# Side-chain changes in a nanobody against an Acinetobacter lipoprotein

Target, a lipoprotein from Acinetobacter: MYINKILLAVASLGLLAACQQQVPSKQENKDQFNSVKIPVYQFNGISASARLRGPLQLKDECLYVNDILVVFPERSTEWNSKNQTLTYKGKKIALGEELDIAGGFGQFERDSQRIQNLSTLCDHKSIWFAG

Starting nanobody, numbered sequentially rather than by an antibody scheme: DVQLVESGGGLVQAGGSLRLSCAASGFTGDTIVDYWGRQAPGKGREWVSGISWKGGSTAYASSVKGRFTISRDNAKNTLYLQMNNLKPEDTALYYCARITADDPSSDPDIYWGQGTQVTVSS

In silico complex, binder last:
């Protein structure tokens, strides 16, 4: 039965299983995270010497330690959004790892123009400029 | 073939509990950290809780500390998240992640599960 054979092959191949697969967002779609940038600033070489300690946390593409928004020095900081890994002063730090960073508190009203990549979703009630 | 598969999500009333599972398979590198993340509709990703491979040290986001408990069963290669006293703001897609490295000098690799939905009704 020539027609039945062709019909079965076309119908079973075509539009239902192979093309769609109901592929949930594929794990290879990691590129959507690579475009995300974190808050940074241009470090002028002078750092406050206070310490902030705690695990590195992510919320809404903003980085926190102890619920304090951290703004990192652009030139000594890399953020790999694919791997969610911070490189800060040559050390690679994953989410949840303990940070112990020098710096000092900032104030949004005074300091916001110094901050690049500050999303409206970042909670800036408390801001820490890392040195 | 590396795989992380979440399960245990669902609809639950506020104040209720759920236990999420993440089954890992096919990994050959050294694991550094396993963690749970979540993403609410229209929001960015949030790290929720992690557990280190060595020593089993745990850490929690402040929004879930005291309500959520992370644990791992190494014999089953399975990560768990016990979620108690659930609130509507806990509604999100929950996903597990594993961070590995081949050696201390290499960049870490992260692997993601596809997630399991948790919906908390008031």
């Amino acid at each position: 039965m020539y027609i039945n054979k062709i019909l079965l092959a076309v119908a079973s191949l075509g539009l239902l299983a192979a093309c769609q697969q109901q592929v949930p967002s594929k794990q290879e779609n990691k590129d959507q995270f690579n475009s995300v940038k974190i808050p940074v600033y241009q470090f002028n070489g002078i750092s406050a010497s206070a310490r902030l300690r705690g695990p590195l946390q992510l919320k809404d593409e903003c980085l926190y330690v102890n619920d304090i928004l951290v703004v990192f020095p652009e030139r000594s900081t890399e953020w790999n959004s694919k791997n969610q890994t911070l490189t800060y002063k040559g050390k690679k730090i994953a989410l949840g790892e303990e940070l112990d960073i020098a710096g000092g508190f900032g104030q949004f009203e005074r300091d916001s123009q110094r901050i690049q990549n500050l999303s409206t979703l970042c909670d800036h009630k408390s801001i820490w400029f890392a040195g | 073939d590396v795989q992380l598969v979440e399960s245990g999500g669902g609809l639950v009333q506020a104040g209720g509990s759920l236990r999420l599972s993440c089954a890992a398979s096919g990994f050959t590198g050294d694991t550094i950290v396993d963690y749970w993340g979540r993403q609410a509709p229209g929001k960015g990703r949030e790290w929720v809780s992690g557990i280190s491979w060595k020593g089993g040290s745990t850490a929690y986001a402040s929004s879930v500390k005291g309500r959520f408990t992370i644990s791992r069963d190494n014999a089953k290669n399975t990560l768990y998240l016990q979620m108690n006293n659930l609130k509507p703001e806990d509604t999100a897609l929950y996903y597990c992640a594993r961070i590995t490295a081949d050696d201390p000098s290499s960049d870490p690799d992260i692997y993601w599960g596809q997630g399991t939905q948790v919906t908390v009704s008031s």

All structures and binding outcomes here are computed predictions, and none has been checked by experiment.

## S105G

S105G is predicted to bind about as well as the starting design. Neither serine nor glycine at this CDR3 position keeps a steady contact with the target, so although the nanobody shifts, the change has no evident interaction to disturb. The starting design remains the incumbent, the best design so far.

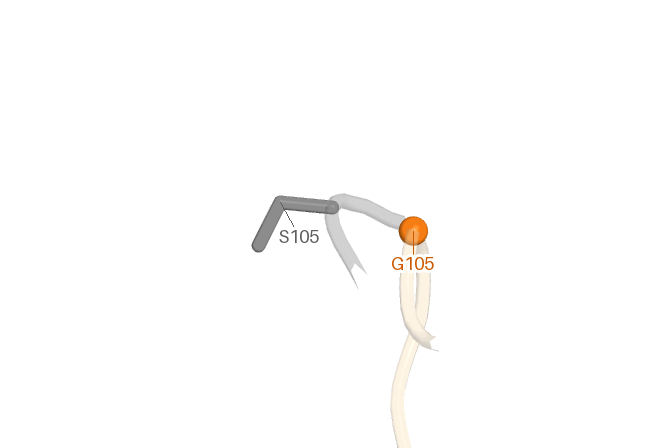
S105G, with the old side chain in gray and the new in orange; target residues, blue in close-ups, are too distant to appear here. These views use one predicted model apiece and draw its polar contacts as dashes; the text follows the consensus of the predictions, so the two can differ.

## D107W+I110T

With D107W+I110T, the nanobody is predicted to bind far worse, and both changes are dropped. In the incumbent's CDR3, Asp107 lies against target Lys92 and forms a salt bridge with it, while Ile110 rests on target Asn83. The variant cannot be placed on the target with confidence. Tryptophan removes a charge and adds bulk, and threonine is smaller and more polar than isoleucine, so either or both could be responsible.

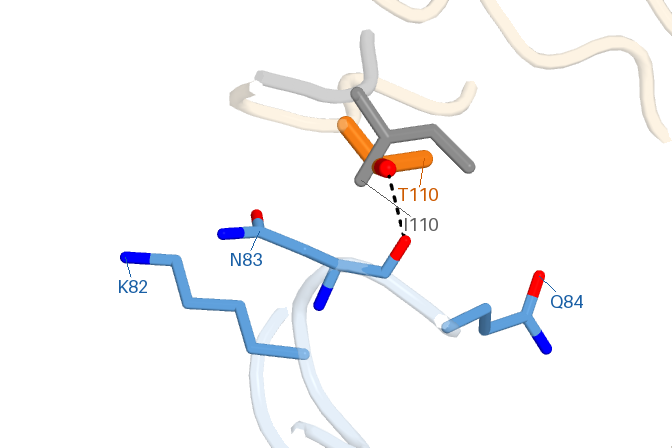
The I110T change beside target Lys82, Asn83 and Gln84.

## D107E

D107E leaves predicted binding essentially unchanged. Glutamate carries the same charge on a longer arm. In a shifted pose it keeps the salt bridge to target Lys92, stops packing against that lysine, and hydrogen-bonds to target Asn80 and Asn83. New hydrogen bonds need not bring a net gain, since polar groups give up water to form them. The incumbent keeps Asp107.

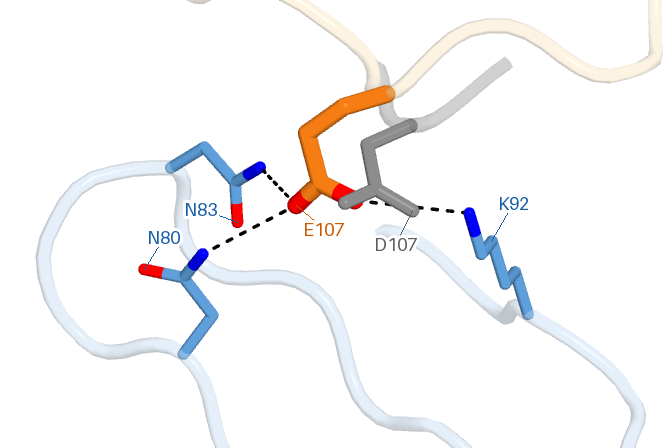
D107E with target Asn80, Asn83 and Lys92.

## I110P

The I110P variant is predicted to bind worse and is set aside. The binder's Ile110 sits against target Asn83, but with proline no reliable pose emerges. Proline restricts the backbone and has less reach, so it may distort CDR3, forfeit that contact, or both.

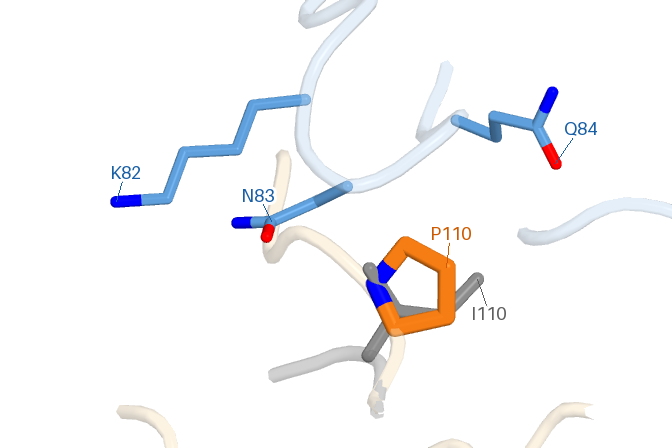
I110P laid onto the earlier design's pose, near target Lys82, Asn83 and Gln84.

## Y35V

Y35V makes predicted binding far worse, so the tyrosine stays. Tyr35, in CDR1, hydrogen-bonds to target Gln84 and leans on target Leu95. The variant has no dependable placement to inspect, but valine is short and lacks a hydroxyl, which plausibly costs it both interactions.

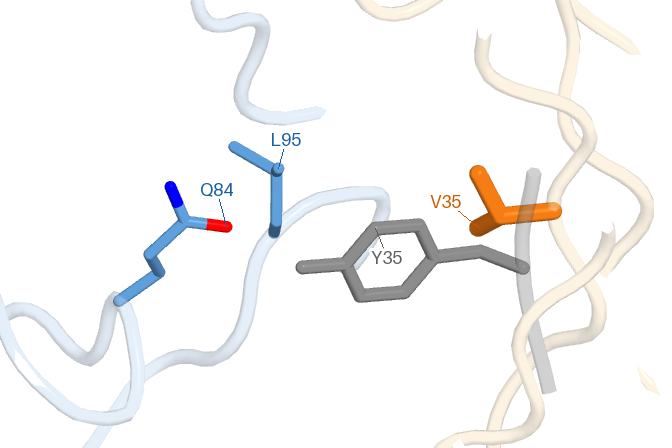
Y35V with target Gln84 and Leu95.

## K54S

K54S is predicted to bind better and becomes the incumbent. Neither lysine nor serine at this CDR2 position holds a contact with the target. As the pose moves, framework Arg45 gains a backbone hydrogen bond to target Glu61, while binder Ile99 and Asp107 lose their packing against target Ala94 and Lys92, respectively. This mixed exchange does not clearly explain the gain.

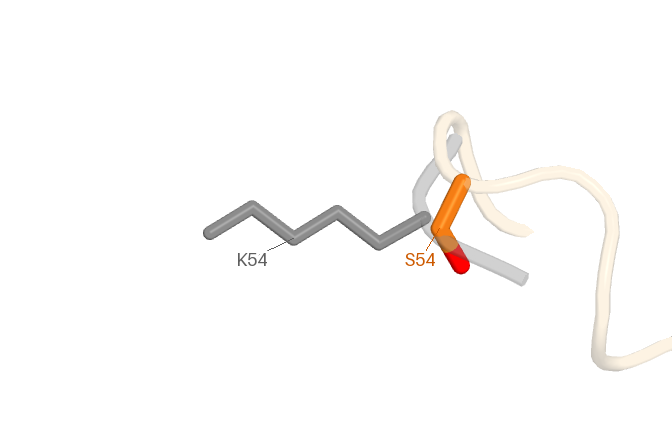
K54S, with no target residue near enough to draw.

## Y35F

Y35F is predicted to bind far worse than the new incumbent and is not kept. Binder Tyr35 still hydrogen-bonds to target Gln84 in the incumbent, whereas the phenylalanine variant finds no convincing pose. Only the hydroxyl has been removed. Taken with Y35V, this suggests that the hydrogen bond matters and that a hydrophobic side chain alone is not enough.

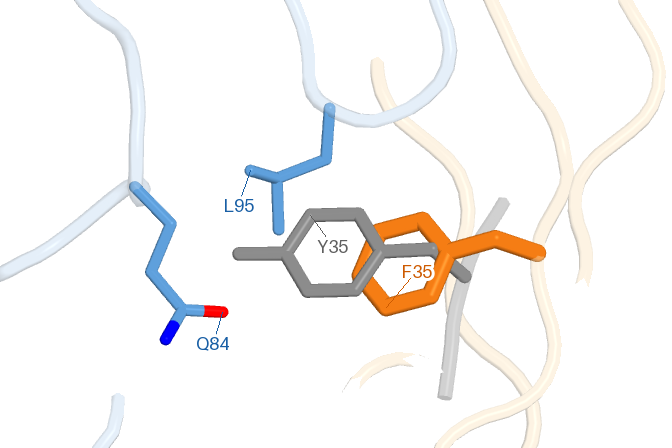
Y35F beside target Gln84 and Leu95.

## P108N

Predicted binding is worse with P108N, and the incumbent stands. Pro108 in CDR3 only grazes target Asn83, Thr85 and Lys92, and asparagine makes no lasting contact. In the altered pose, binder Asp109 gains a hydrogen bond to target Asn83, and binder Trp112 meets target Phe33. However, binder Arg45 loses its salt bridge and backbone hydrogen bond to target Glu61, along with a hydrogen bond to target Ser81. Proline may contribute mostly by holding the loop's shape.

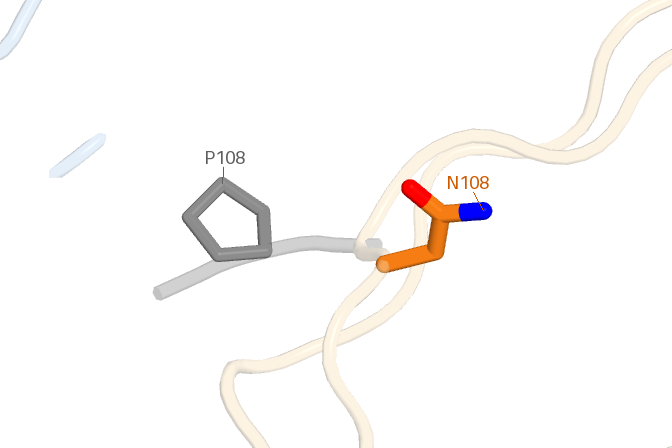
P108N, with the old binder laid onto the new pose and no target residue close enough to draw.

## I110L

The I110L variant is predicted to bind better, and the change joins K54S in the incumbent. Leucine keeps the contact with target Asn83 and also reaches Gln84. It branches farther from the backbone than isoleucine, which may fit this surface more comfortably.

The nanobody also resettles, bringing its Ile32, Trp47 and Ile99 against target Glu97, Pro55 and Ala94, respectively, while its Arg45 gives up hydrogen bonds to target Glu61 and Ser81. Some of the gain may therefore come from broader packing.

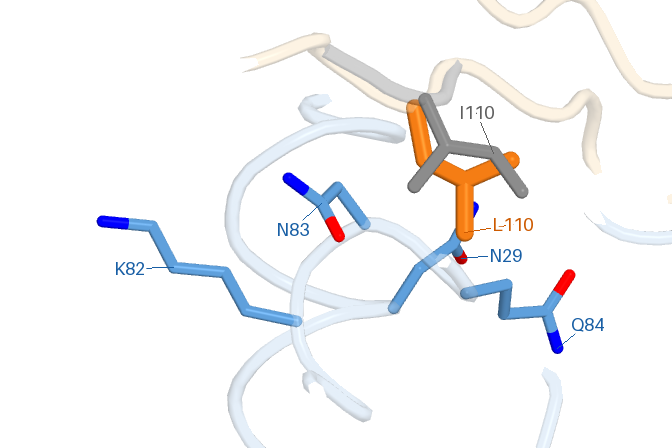
I110L, with the old binder laid onto the new pose, among target Asn29, Lys82, Asn83 and Gln84.

## V33L

V33L is predicted to bind worse, so valine is retained. Val33 in CDR1 brushes target Leu95 and Glu97. The larger leucine settles against Glu97, but the neighbouring binder Ile32 loses its own contact with that residue, and the shift brings binder Arg45 onto target Gln84. The added bulk may displace a neighbour that was better placed.

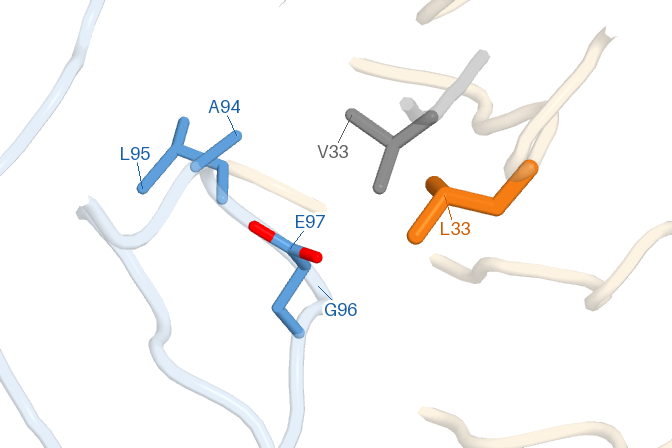
V33L with target Ala94, Leu95, Gly96 and Glu97.

## D34E

With D34E, the nanobody is predicted to bind better, and the change is carried forward. Neither acid at this CDR1 position engages the target steadily. The pose shifts, but the contacts offer no explanation for the improvement.

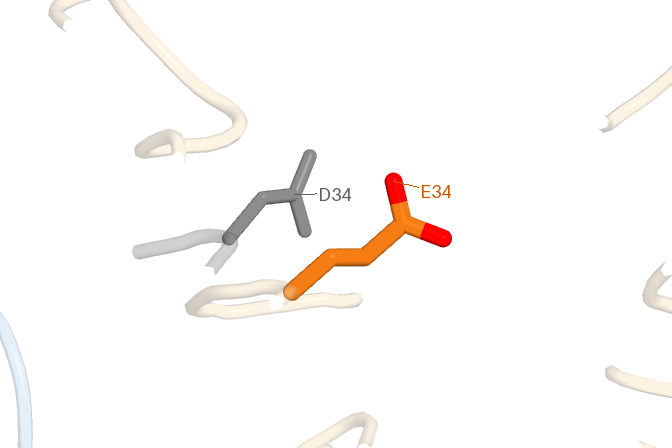
D34E, with no target residue within drawing distance.

## L110R

L110R gives far worse predicted binding and is discarded. The incumbent's Leu110 nestles against target Asn83 and Gln84, while the arginine variant has no trustworthy pose. A long, charged side chain may be hard to accommodate where a compact, nonpolar one fits, even though these target residues are themselves polar.

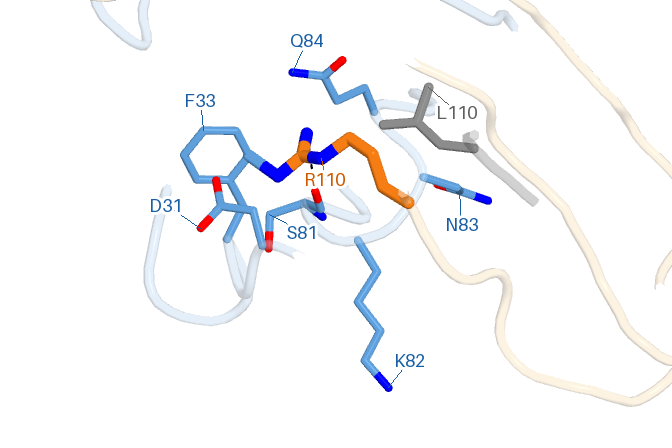
L110R with target Asp31, Phe33 and Ser81 through Gln84.

## G55D+A59F

Together, G55D+A59F are predicted to bind better, and both CDR2 changes enter the incumbent. Binder position 55 has no steady target contact before or after. At position 59, alanine touches target Pro55, and the broader phenylalanine spans both Pro55 and Glu98. Framework Ser62 also gains a backbone hydrogen bond to target Asp67 as the pose adjusts. The extra packing is a plausible contributor, but neither change is tested alone, so the credit belongs to the pair.

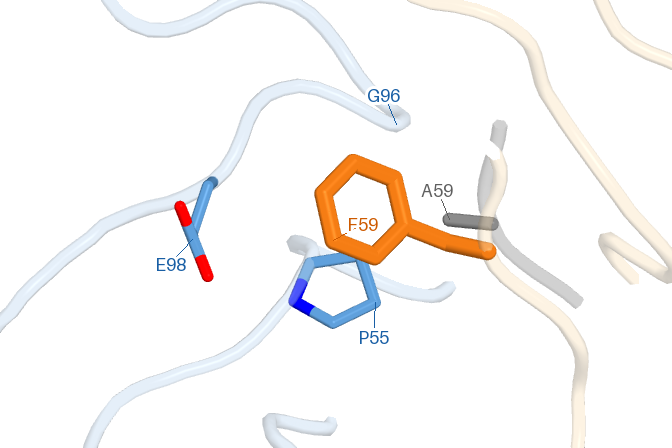
The A59F change with target Pro55, Gly96 and Glu98.

## Y111S

The Y111S variant is predicted to bind far worse, and the tyrosine is kept. Neither residue at this CDR3 position has a stable target contact, yet the pose changes. Binder Arg45 leaves target Phe33, binder Phe59 leaves target Glu98, and binder Ser62 loses its backbone hydrogen bond to target Asp67. Such scattered losses suggest that Tyr111 supports the nanobody's own structure.

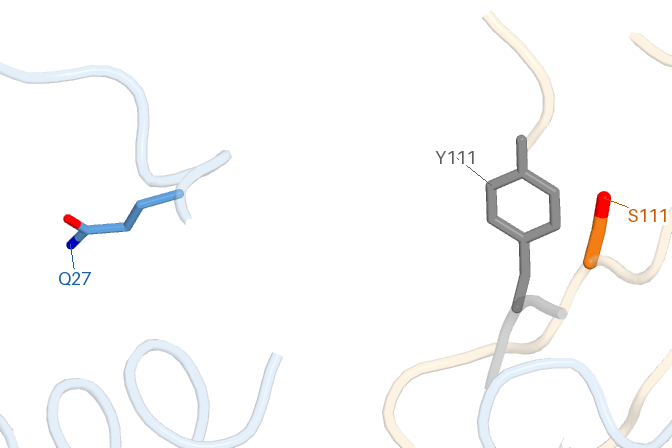
Y111S with target Gln27.

## D109Y

D109Y makes no appreciable difference to predicted binding, so the incumbent is unchanged. Asp109 in CDR3 has no steady partner on the target, and in a shifted pose tyrosine only skims target Lys26 and Asn83. The ring probably buries too little surface to help.

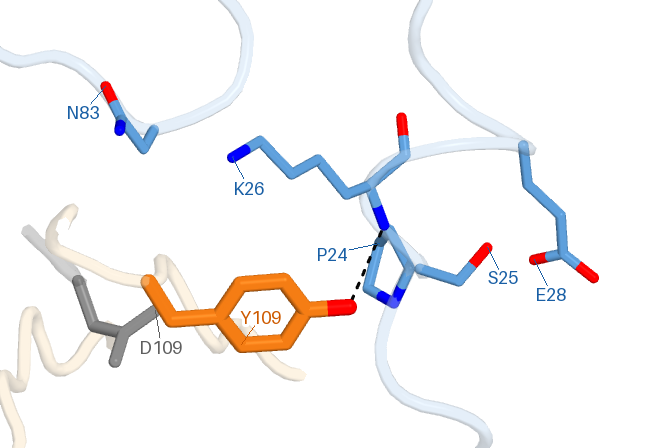
D109Y with target Pro24, Ser25, Lys26, Glu28 and Asn83.

## K54S+I110L+D34E+G55D+A59F

The best design overall combines these changes. It is predicted to bind far better than the starting nanobody, and its interface is modelled with confidence.

Final sequence: DVQLVESGGGLVQAGGSLRLSCAASGFTGDTIVEYWGRQAPGKGREWVSGISWSDGSTFYASSVKGRFTISRDNAKNTLYLQMNNLKPEDTALYYCARITADDPSSDPDLYWGQGTQVTVSS

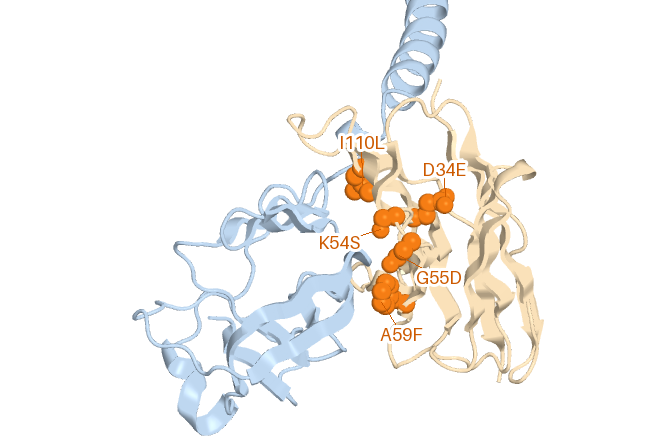
The final complex, with the target in pale blue, the binder in pale orange and the side chains that differ from the start as orange spheres.

## What this target wants from a binder

The predictions favor an interface shared between framework and loops. Binder Gly44, Arg45 and Trp47 use their backbones to hydrogen-bond to target Asp60 and Leu58, and Trp47 also covers target Pro55, Gln57, Leu58, Leu95 and Gly96. Binder Arg45, Glu46 and Ser62 meet target Phe33, Lys59 and Asp67, respectively. None of these framework positions is varied, so their preferences remain untested.

In the binder's loops, the clearest preferences are a tyrosine at 35, offering its hydroxyl to target Gln84, and a medium-sized aliphatic residue at 110, with leucine the best tried against target Asn83 and Gln84. Either acid serves at 107 opposite target Lys92. Binder Phe59, lying over target Pro55 and Glu98, is favored in company with binder Asp55. Ser54 and Glu34 help the binder without steady contacts of their own.

The predictions argue against removing the hydroxyl at 35, placing proline or arginine at 110, enlarging Val33 to leucine, or combining Trp107 with Thr110. They also favor keeping binder Pro108 and Tyr111, which may shape the binding surface despite touching the target little or not at all.